# Recognition of a ketohydroxyglutarate aldolase by a helical minibinder

The target was a protein from Microbacteriaceae annotated as ketohydroxyglutarate aldolase, possibly a single domain of it.

Target sequence: MTEREPGDEPAHDEREYHPAMDWTKVSVTVDDEHLDTIDDVAEGLRERGMQVEQVLPSVGIVTGSAQDIAALNSVPGVASVDLEEGIDIGPPDQEIQ

The site lay across several strands and their adjoining loops. There the target's Leu56, Val59 and Ile61 formed a hydrophobic patch, accompanied by the polar Thr29 and Ser80 and the acidic Asp32 and Asp82. The 72-residue binder met this surface with its second and third helices.

Starting binder: SSEEEMEEILKELAKVVLEMLEEKKKKLDPGSTNYRIIRIYQNILRRVLRNGASPEEMSILIRTTLRFLARI

Predicted structure:
Amino acid sequence: MTEREPGDEPAHDEREYHPAMDWTKVSVTVDDEHLDTIDDVAEGLRERGMQVEQVLPSVGIVTGSAQDIAALNSVPGVASVDLEEGIDIGPPDQEIQ
Amino acid sequence: SSEEEMEEILKELAKVVLEMLEEKKKKLDPGSTNYRIIRIYQNILRRVLRNGASPEEMSILIRTTLRFLARI
Repeated sequence: MTEREPGDEPAHDEREYHPAMDWTKVSVTVDDEHLDTIDDVAEGLRERGMQVEQVLPSVGIVTGSAQDIAALNSVPGVASVDLEEGIDIGPPDQEIQ
Repeated sequence: SSEEEMEEILKELAKVVLEMLEEKKKKLDPGSTNYRIIRIYQNILRRVLRNGASPEEMSILIRTTLRFLARI
């Protein structure tokens, strides 16, 4: 039964149903061969679930938020995906995926 | 004006970041993915120094490049 009941923790069920897929603020750098087609790259990022906030042709960067960071790396024209929150010097392989 | 001073500071910082990218690149295998990404950042930074960008855009590029450098 998924319906709310008095005294239950309905947030508990909803949280367990959506494990580990938090929104992360990201900056995506576009390779220099795709600078003139950055809008196509941004569309590819949207198709992979990124909520695009800024498309910055001058600097080749698309900013926004995403849940599945690794999926963004497969978009044609993406050179690098970097997390905007905190400088994390630790395991860099987590962010390259 | 202070805005013009900010633009000059950001241009000088971009030149420093270009040098940092060059130093890191020398330590990497030319066939590696990180070497290729460094060249992409260098090409973008050089293009921005030629063509200009707003202080906000320049700041974003510099921070993104520094985050990448910190990871590799």

Every structure and effect described here came from computational prediction, not from measurement. Each candidate was compared with its parent, the best design up to that point.

## 1. Positions 56 and 67

Carrying glutamate 56 to arginine and arginine 67 to methionine, the binder was predicted to interact more weakly than its parent. In the third helix, Arg56 turned a glancing contact with the target's Gln54 into a hydrogen bond, while Met67 lay against the target's Glu84 as arginine had. Removing a positive charge beside that glutamate may have outweighed the new bond.

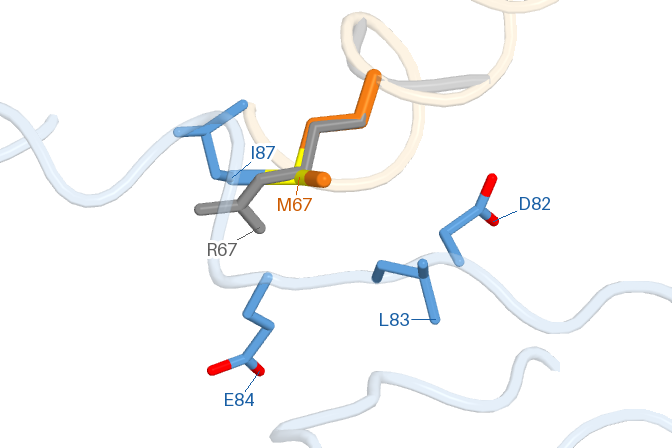
Arginine 67 to methionine near the target's Leu83 and Glu84, with the old side chain gray, the new one orange and target residues blue. Throughout, dashed lines are the polar contacts of just the one model drawn; a bond that most other predictions lack is treated as absent in the text.

## 2. Positions 57 and 71

For glutamate 57 to valine with arginine 71 to phenylalanine, the predicted verdict was a severely impaired binder. In the parent's third helix, Glu57 hydrogen-bonded to the target's Ser58 and rested on Val59, while Arg71 hydrogen-bonded to the target's Ser80 and formed a salt bridge with Asp82. Neither hydrophobic replacement could supply such polar bonds, although the candidate could not be placed reliably enough to read its contacts.

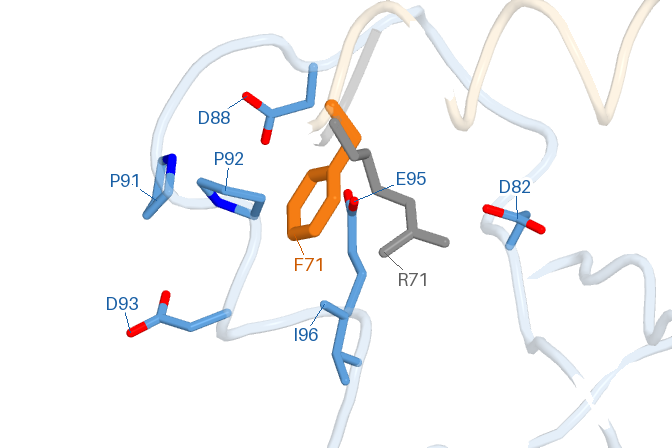
Arginine 71 to phenylalanine, overlaid on the parent's pose near the target's Asp82.

## 3. Positions 40 and 67

Introduced together, isoleucine 40 to threonine and arginine 67 to asparagine improved the predicted affinity. Thr40, in the second helix, retained contact with the target's Asp31 and Ala79, offering a more polar surface beside the acid. Asn67 exchanged contact with the target's Glu84 for a hydrogen bond to the Leu83 backbone, a natural partner for a short amide. Either edit could have supplied the gain, and both passed into the new parent.

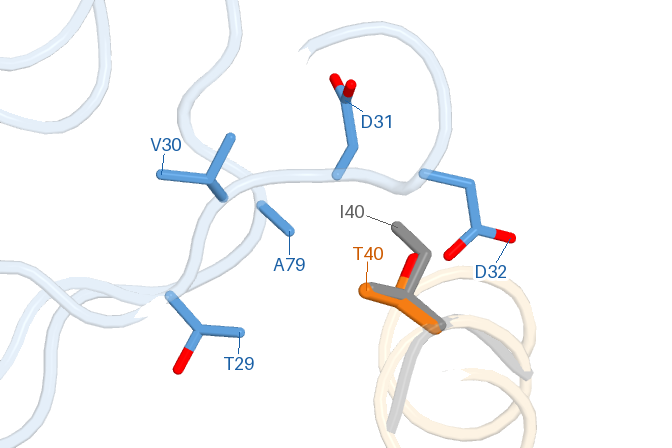
Isoleucine 40 to threonine beside the target's Asp31 and Ala79.

## 4. Positions 71 and 72

With arginine 71 to lysine and isoleucine 72 to valine, predicted engagement of the target waned sharply. Lys71 preserved the salt bridge to the target's Asp82 but bonded to the Val81 backbone instead of Ser80, and the binder's Asn67 lost its backbone bond. Terminal residue 72 made no lasting contact in either form. Charge alone therefore seemed a poor substitute for arginine's broad guanidinium group.

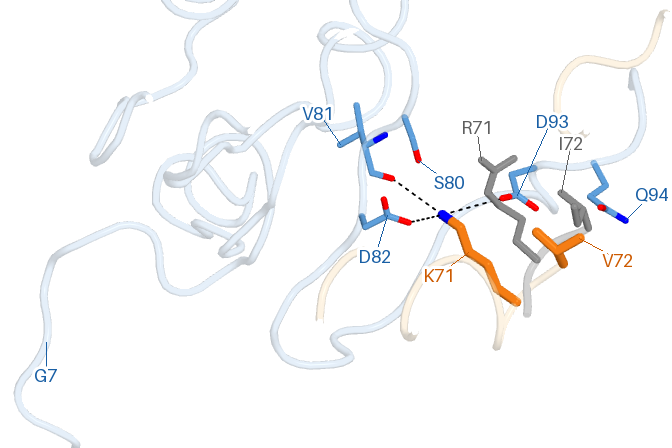
Arginine 71 to lysine and isoleucine 72 to valine, with the target's Ser80, Val81 and Asp82.

## 5. Positions 11 and 57

The candidate bearing lysine 11 to arginine and glutamate 57 to aspartate was predicted to bind on a par with its parent. Position 11, in the first helix, stayed clear of the target. Asp57 kept contact with the target's Val59 and added a hydrogen bond to Ser58 that this parent lacked, without evident benefit. Neither edit was retained.

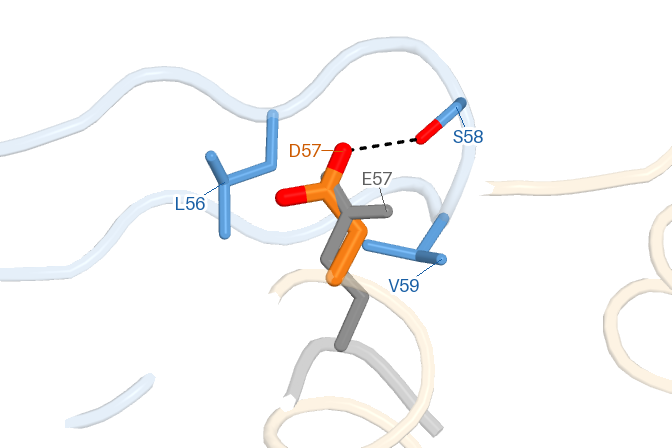
Glutamate 57 to aspartate beside the target's Ser58 and Val59.

## 6. Positions 53 and 68

Carrying alanine 53 to proline and phenylalanine 68 to arginine, the binder formed a far weaker predicted interaction. Pro53, in a loop, settled onto the target's Val59. Where phenylalanine had only grazed the target, Arg68 bonded to its Val81 backbone and paired with Asp82. Despite further new hydrogen bonds, the binder's Arg71 lost its salt bridge and Thr64 left the target's Ser27 and Ile61. The new arginine may have competed with the established one.

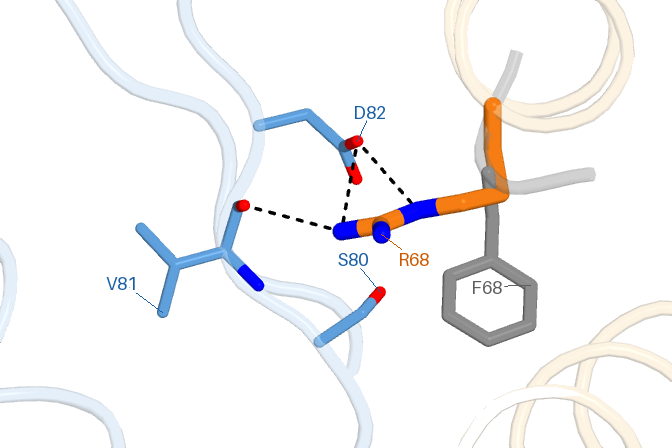
Phenylalanine 68 to arginine beside the target's Ser80, Val81 and Asp82.

## 7. Positions 57 and 68

Glutamate 57 to arginine with phenylalanine 68 to glutamine was judged a greatly impaired binder in the prediction. Arg57 lay across the target's Leu56 as well as Val59, bringing positive charge to a hydrophobic surface, while Gln68 only brushed the target's Ser80. The binder's Tyr41 switched its bond from the target's Asp82 to Ser80, Asn67 took up Asp82, and Ile37 and Thr64 lost packing. This rearrangement suggested a poorer overall fit.

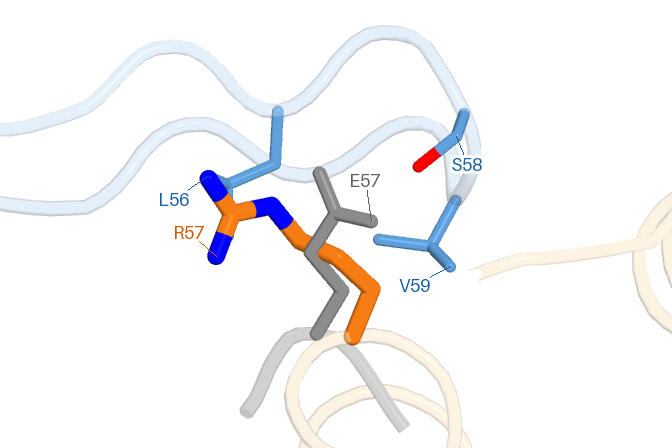
Glutamate 57 to arginine beside the target's Leu56, Ser58 and Val59.

## 8. Positions 68 and 71

Phenylalanine 68 to asparagine and arginine 71 to leucine together compromised the predicted affinity. Asn68 hydrogen-bonded to the target's Asp82, but Leu71 found no stable partner, and the binder's Tyr41 and Asn67 lost their bonds to the target's Asp82 and Leu83, respectively. A neutral amide apparently could not make up for the dismantled polar network.

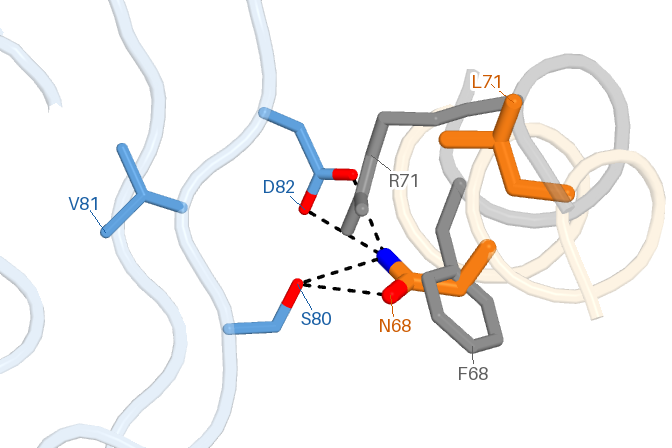
Phenylalanine 68 to asparagine and arginine 71 to leucine, with the target's Ser80, Val81 and Asp82.

## 9. Positions 44 and 71

Under isoleucine 44 to valine and arginine 71 to glutamine, modelled engagement fell steeply. The smaller Val44, in the second helix, still touched the target's Val59. Gln71 reached the target's Leu83 backbone but gave up the Ser80 bond and the Asp82 salt bridge, a plausible source of the decline. The binder's Arg47 gained a salt bridge to the target's Asp32, while Thr40 and Asn43 lost packing on that loop.

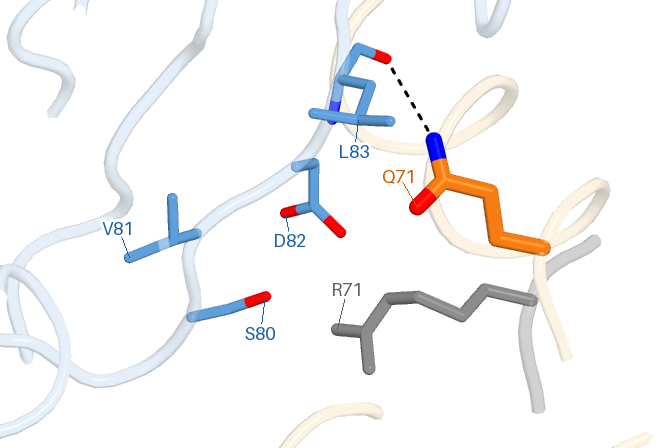
Arginine 71 to glutamine among the target's Ser80, Asp82 and Leu83.

## 10. Positions 27 and 61

Lysine 27 to isoleucine with leucine 61 to methionine was expected to bind more loosely than the parent. The binder's position 27, in the first helix, made no lasting contact. Met61, in the third, covered the target's Val59 and Ile61 just as leucine had. The contacts left the decline unexplained, though a flexible methionine may have fitted the patch less snugly.

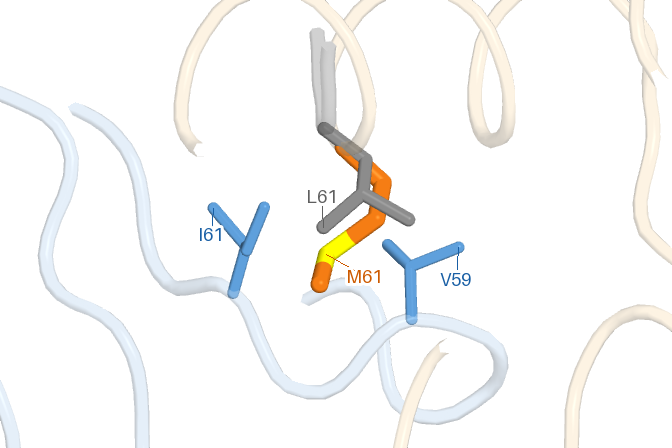
Leucine 61 to methionine against the target's Val59 and Ile61.

## 11. Positions 40 and 41

Carrying threonine 40 to isoleucine and tyrosine 41 to lysine, the binder about matched its parent in predicted strength. Ile40 touched the same target residues as threonine. Lys41 kept the hydrogen bond to the target's Thr29 and replaced the one to Asp82 with a salt bridge, but lacked the ring's packing on Thr29. Gains and losses here and elsewhere seemed to cancel, and the parent was kept.

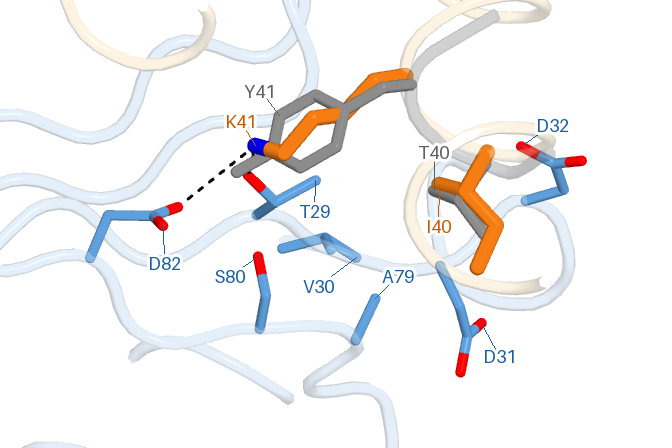
Threonine 40 to isoleucine and tyrosine 41 to lysine, with the target's Thr29, Asp31, Ala79 and Asp82.

## 12. Positions 57 and 61

For glutamate 57 to lysine with leucine 61 to valine, the computed verdict was a much poorer binder. Lys57 only skimmed the target's Leu56, Ser58 and Val59, and the shorter Val61 still met Val59 but no longer reached the target's Ile61. The binder's Thr40 and Asn43 also lost packing. Thinner coverage of the hydrophobic patch probably contributed.

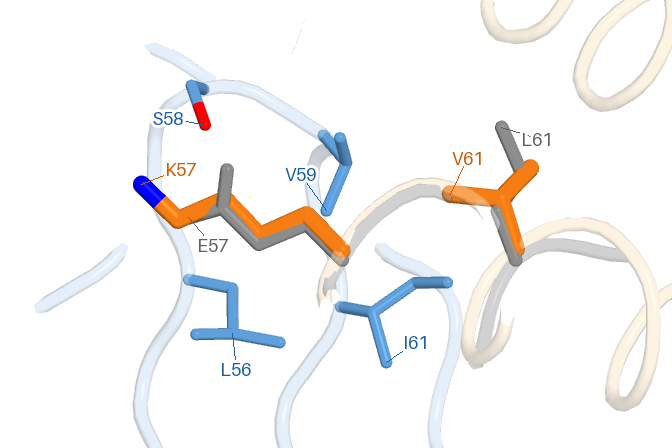
Glutamate 57 to lysine and leucine 61 to valine, facing the target's Leu56, Ser58, Val59 and Ile61.

## 13. Positions 33 and 37

Introduced into the second helix, threonine 33 to arginine and isoleucine 37 to threonine raised the predicted affinity. Thr33 had made no lasting contact, whereas the long Arg33 hydrogen-bonded to the target's Asn73 and Val78 backbone. Thr37 gave up isoleucine's packing on the target's Ser80, stayed against Ala79 and bonded to its backbone. The pair appeared to extend the interface by satisfying exposed polar groups, and both entered the new parent.

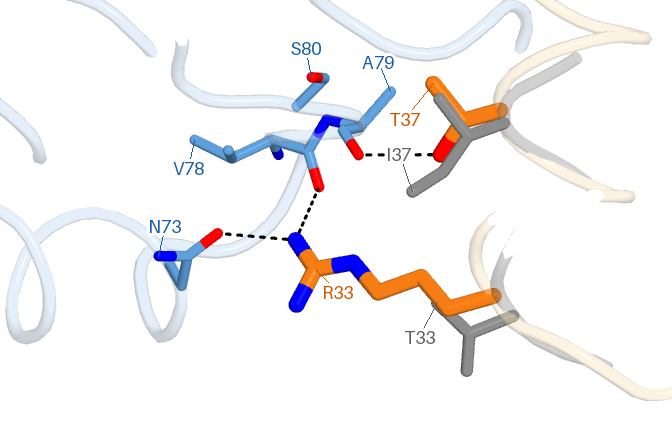
Threonine 33 to arginine and isoleucine 37 to threonine, with the target's Asn73, Val78 and Ala79.

## 14. Positions 57 and 71

With glutamate 57 to glutamine and arginine 71 to lysine, predicted engagement declined. Gln57 stayed on the target's Val59 and added a bond to Ser58. Lys71 again held the target's Asp82 while trading Ser80 for the Val81 backbone. The recurrence cast suspicion on the lysine, although it was never tested alone.

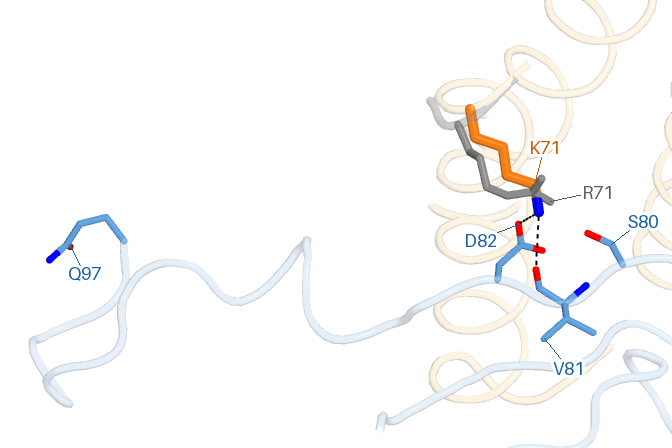
Arginine 71 to lysine beside the target's Ser80, Val81 and Asp82.

## 15. Positions 57 and 61

The candidate with glutamate 57 to lysine and leucine 61 to phenylalanine was predicted to bind far more loosely. Lys57 still rested on the target's Val59, and Phe61 on its Val59 and Ile61, so the contacts offered no explanation. Aromatic bulk, the reversed charge or both may have been responsible.

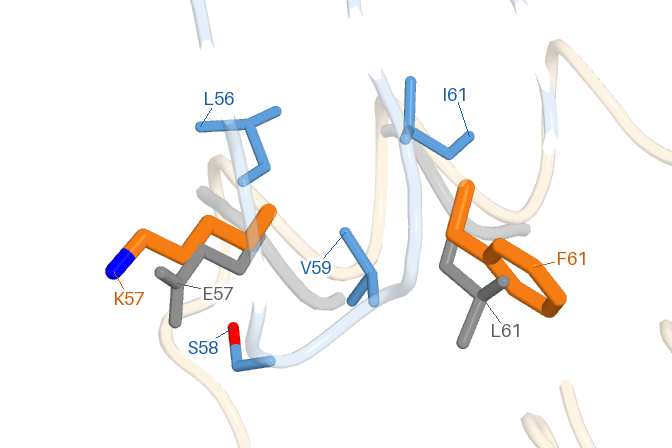
Glutamate 57 to lysine and leucine 61 to phenylalanine, facing the target's Val59 and Ile61.

## 16. Positions 33 and 41

Carrying arginine 33 to histidine and tyrosine 41 to tryptophan, the binder made a much weaker modelled interaction. The shorter His33 relinquished the target's Asn73 and Val78, instead touching Ala79 and bonding to its backbone. Trp41 reproduced tyrosine's bond and packing at the target's Thr29, but the binder's Thr64 slipped from the target's Ile61 toward Asp82. Lost reach and a bulkier ring were both plausible causes.

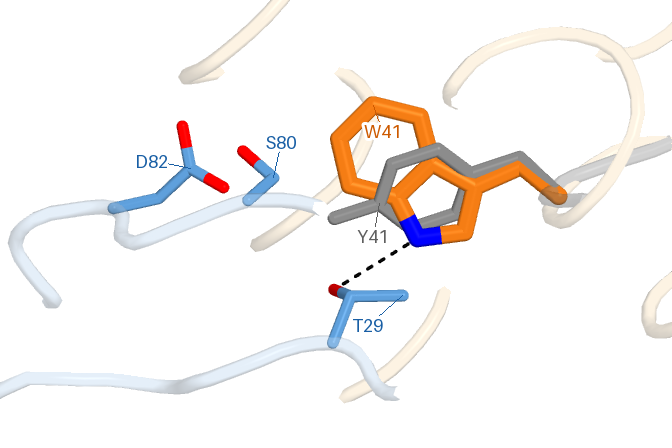
Tyrosine 41 to tryptophan near the target's Thr29, Ser80 and Asp82.

## 17. Positions 57 and 68

Glutamate 57 to serine with phenylalanine 68 to tyrosine was rated an equivalent binder in the prediction. Ser57 maintained contact with the target's Val59, suggesting that negative charge was dispensable there. Tyr68 preserved the aromatic ring and leaned more fully on the target's Asp82, without evident gain. The parent was retained.

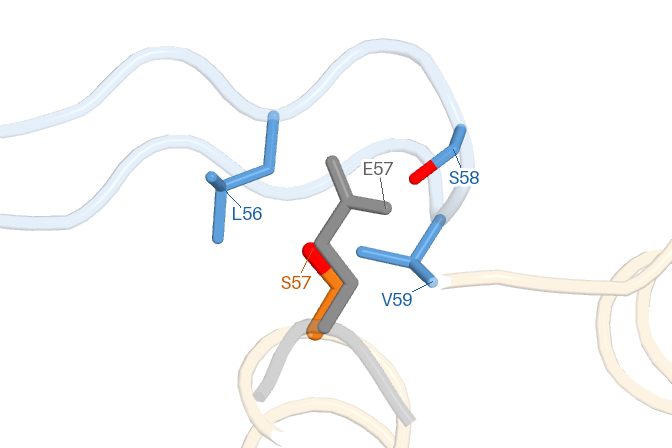
Glutamate 57 to serine beside the target's Leu56, Ser58 and Val59.

## The resulting design

Candidate 13 was the best overall, with a confidently modelled interface and stronger predicted binding than the starting design. It combined threonine 33 to arginine, isoleucine 37 to threonine, isoleucine 40 to threonine and arginine 67 to asparagine.

Final binder: SSEEEMEEILKELAKVVLEMLEEKKKKLDPGSRNYRTIRTYQNILRRVLRNGASPEEMSILIRTTLNFLARI

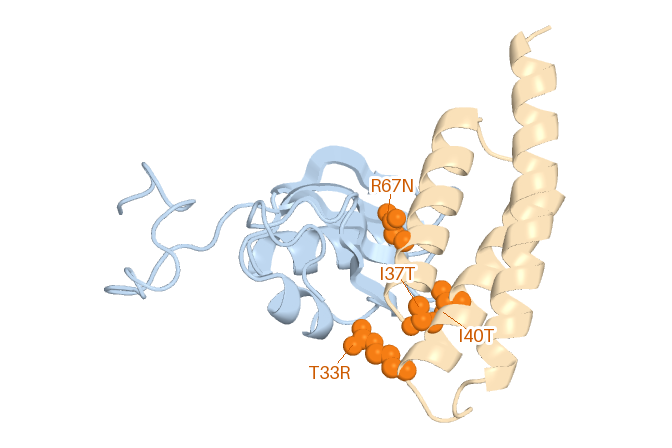
The final complex, with the target pale blue, the binder pale orange and side chains that differ from the start as orange spheres.

## What the target favored

Because edits came in pairs, preferences at single positions remained inferences. The predictions favored aliphatic side chains over the target's Leu56, Val59 and Ile61, supplied by the binder's Ile44, Ile60 and Leu61 with Thr64 alongside. Candidates with methionine, valine or phenylalanine at 61 all fared worse.

Beyond that patch, the predictions favored well-placed hydrogen-bond donors. The binder's long Arg33 reached the target's Asn73 and Val78, while the short Thr37 and Asn67 met the target's backbone at Ala79 and Leu83. The binder's Thr40 lay beside the target's Asp31, Asn43 bonded to Asp32, and Tyr41 bonded to Thr29, as lysine also could. The most consistent preference was for arginine at 71, spanning the target's Ser80 and Asp82.

Glutamate, aspartate or serine suited the binder's position 57, and phenylalanine or tyrosine suited 68. The predictions argued against positive charge at 57, nonaromatic polar residues at 68, and any of the tested replacements for Arg71, even where these made new hydrogen bonds of their own.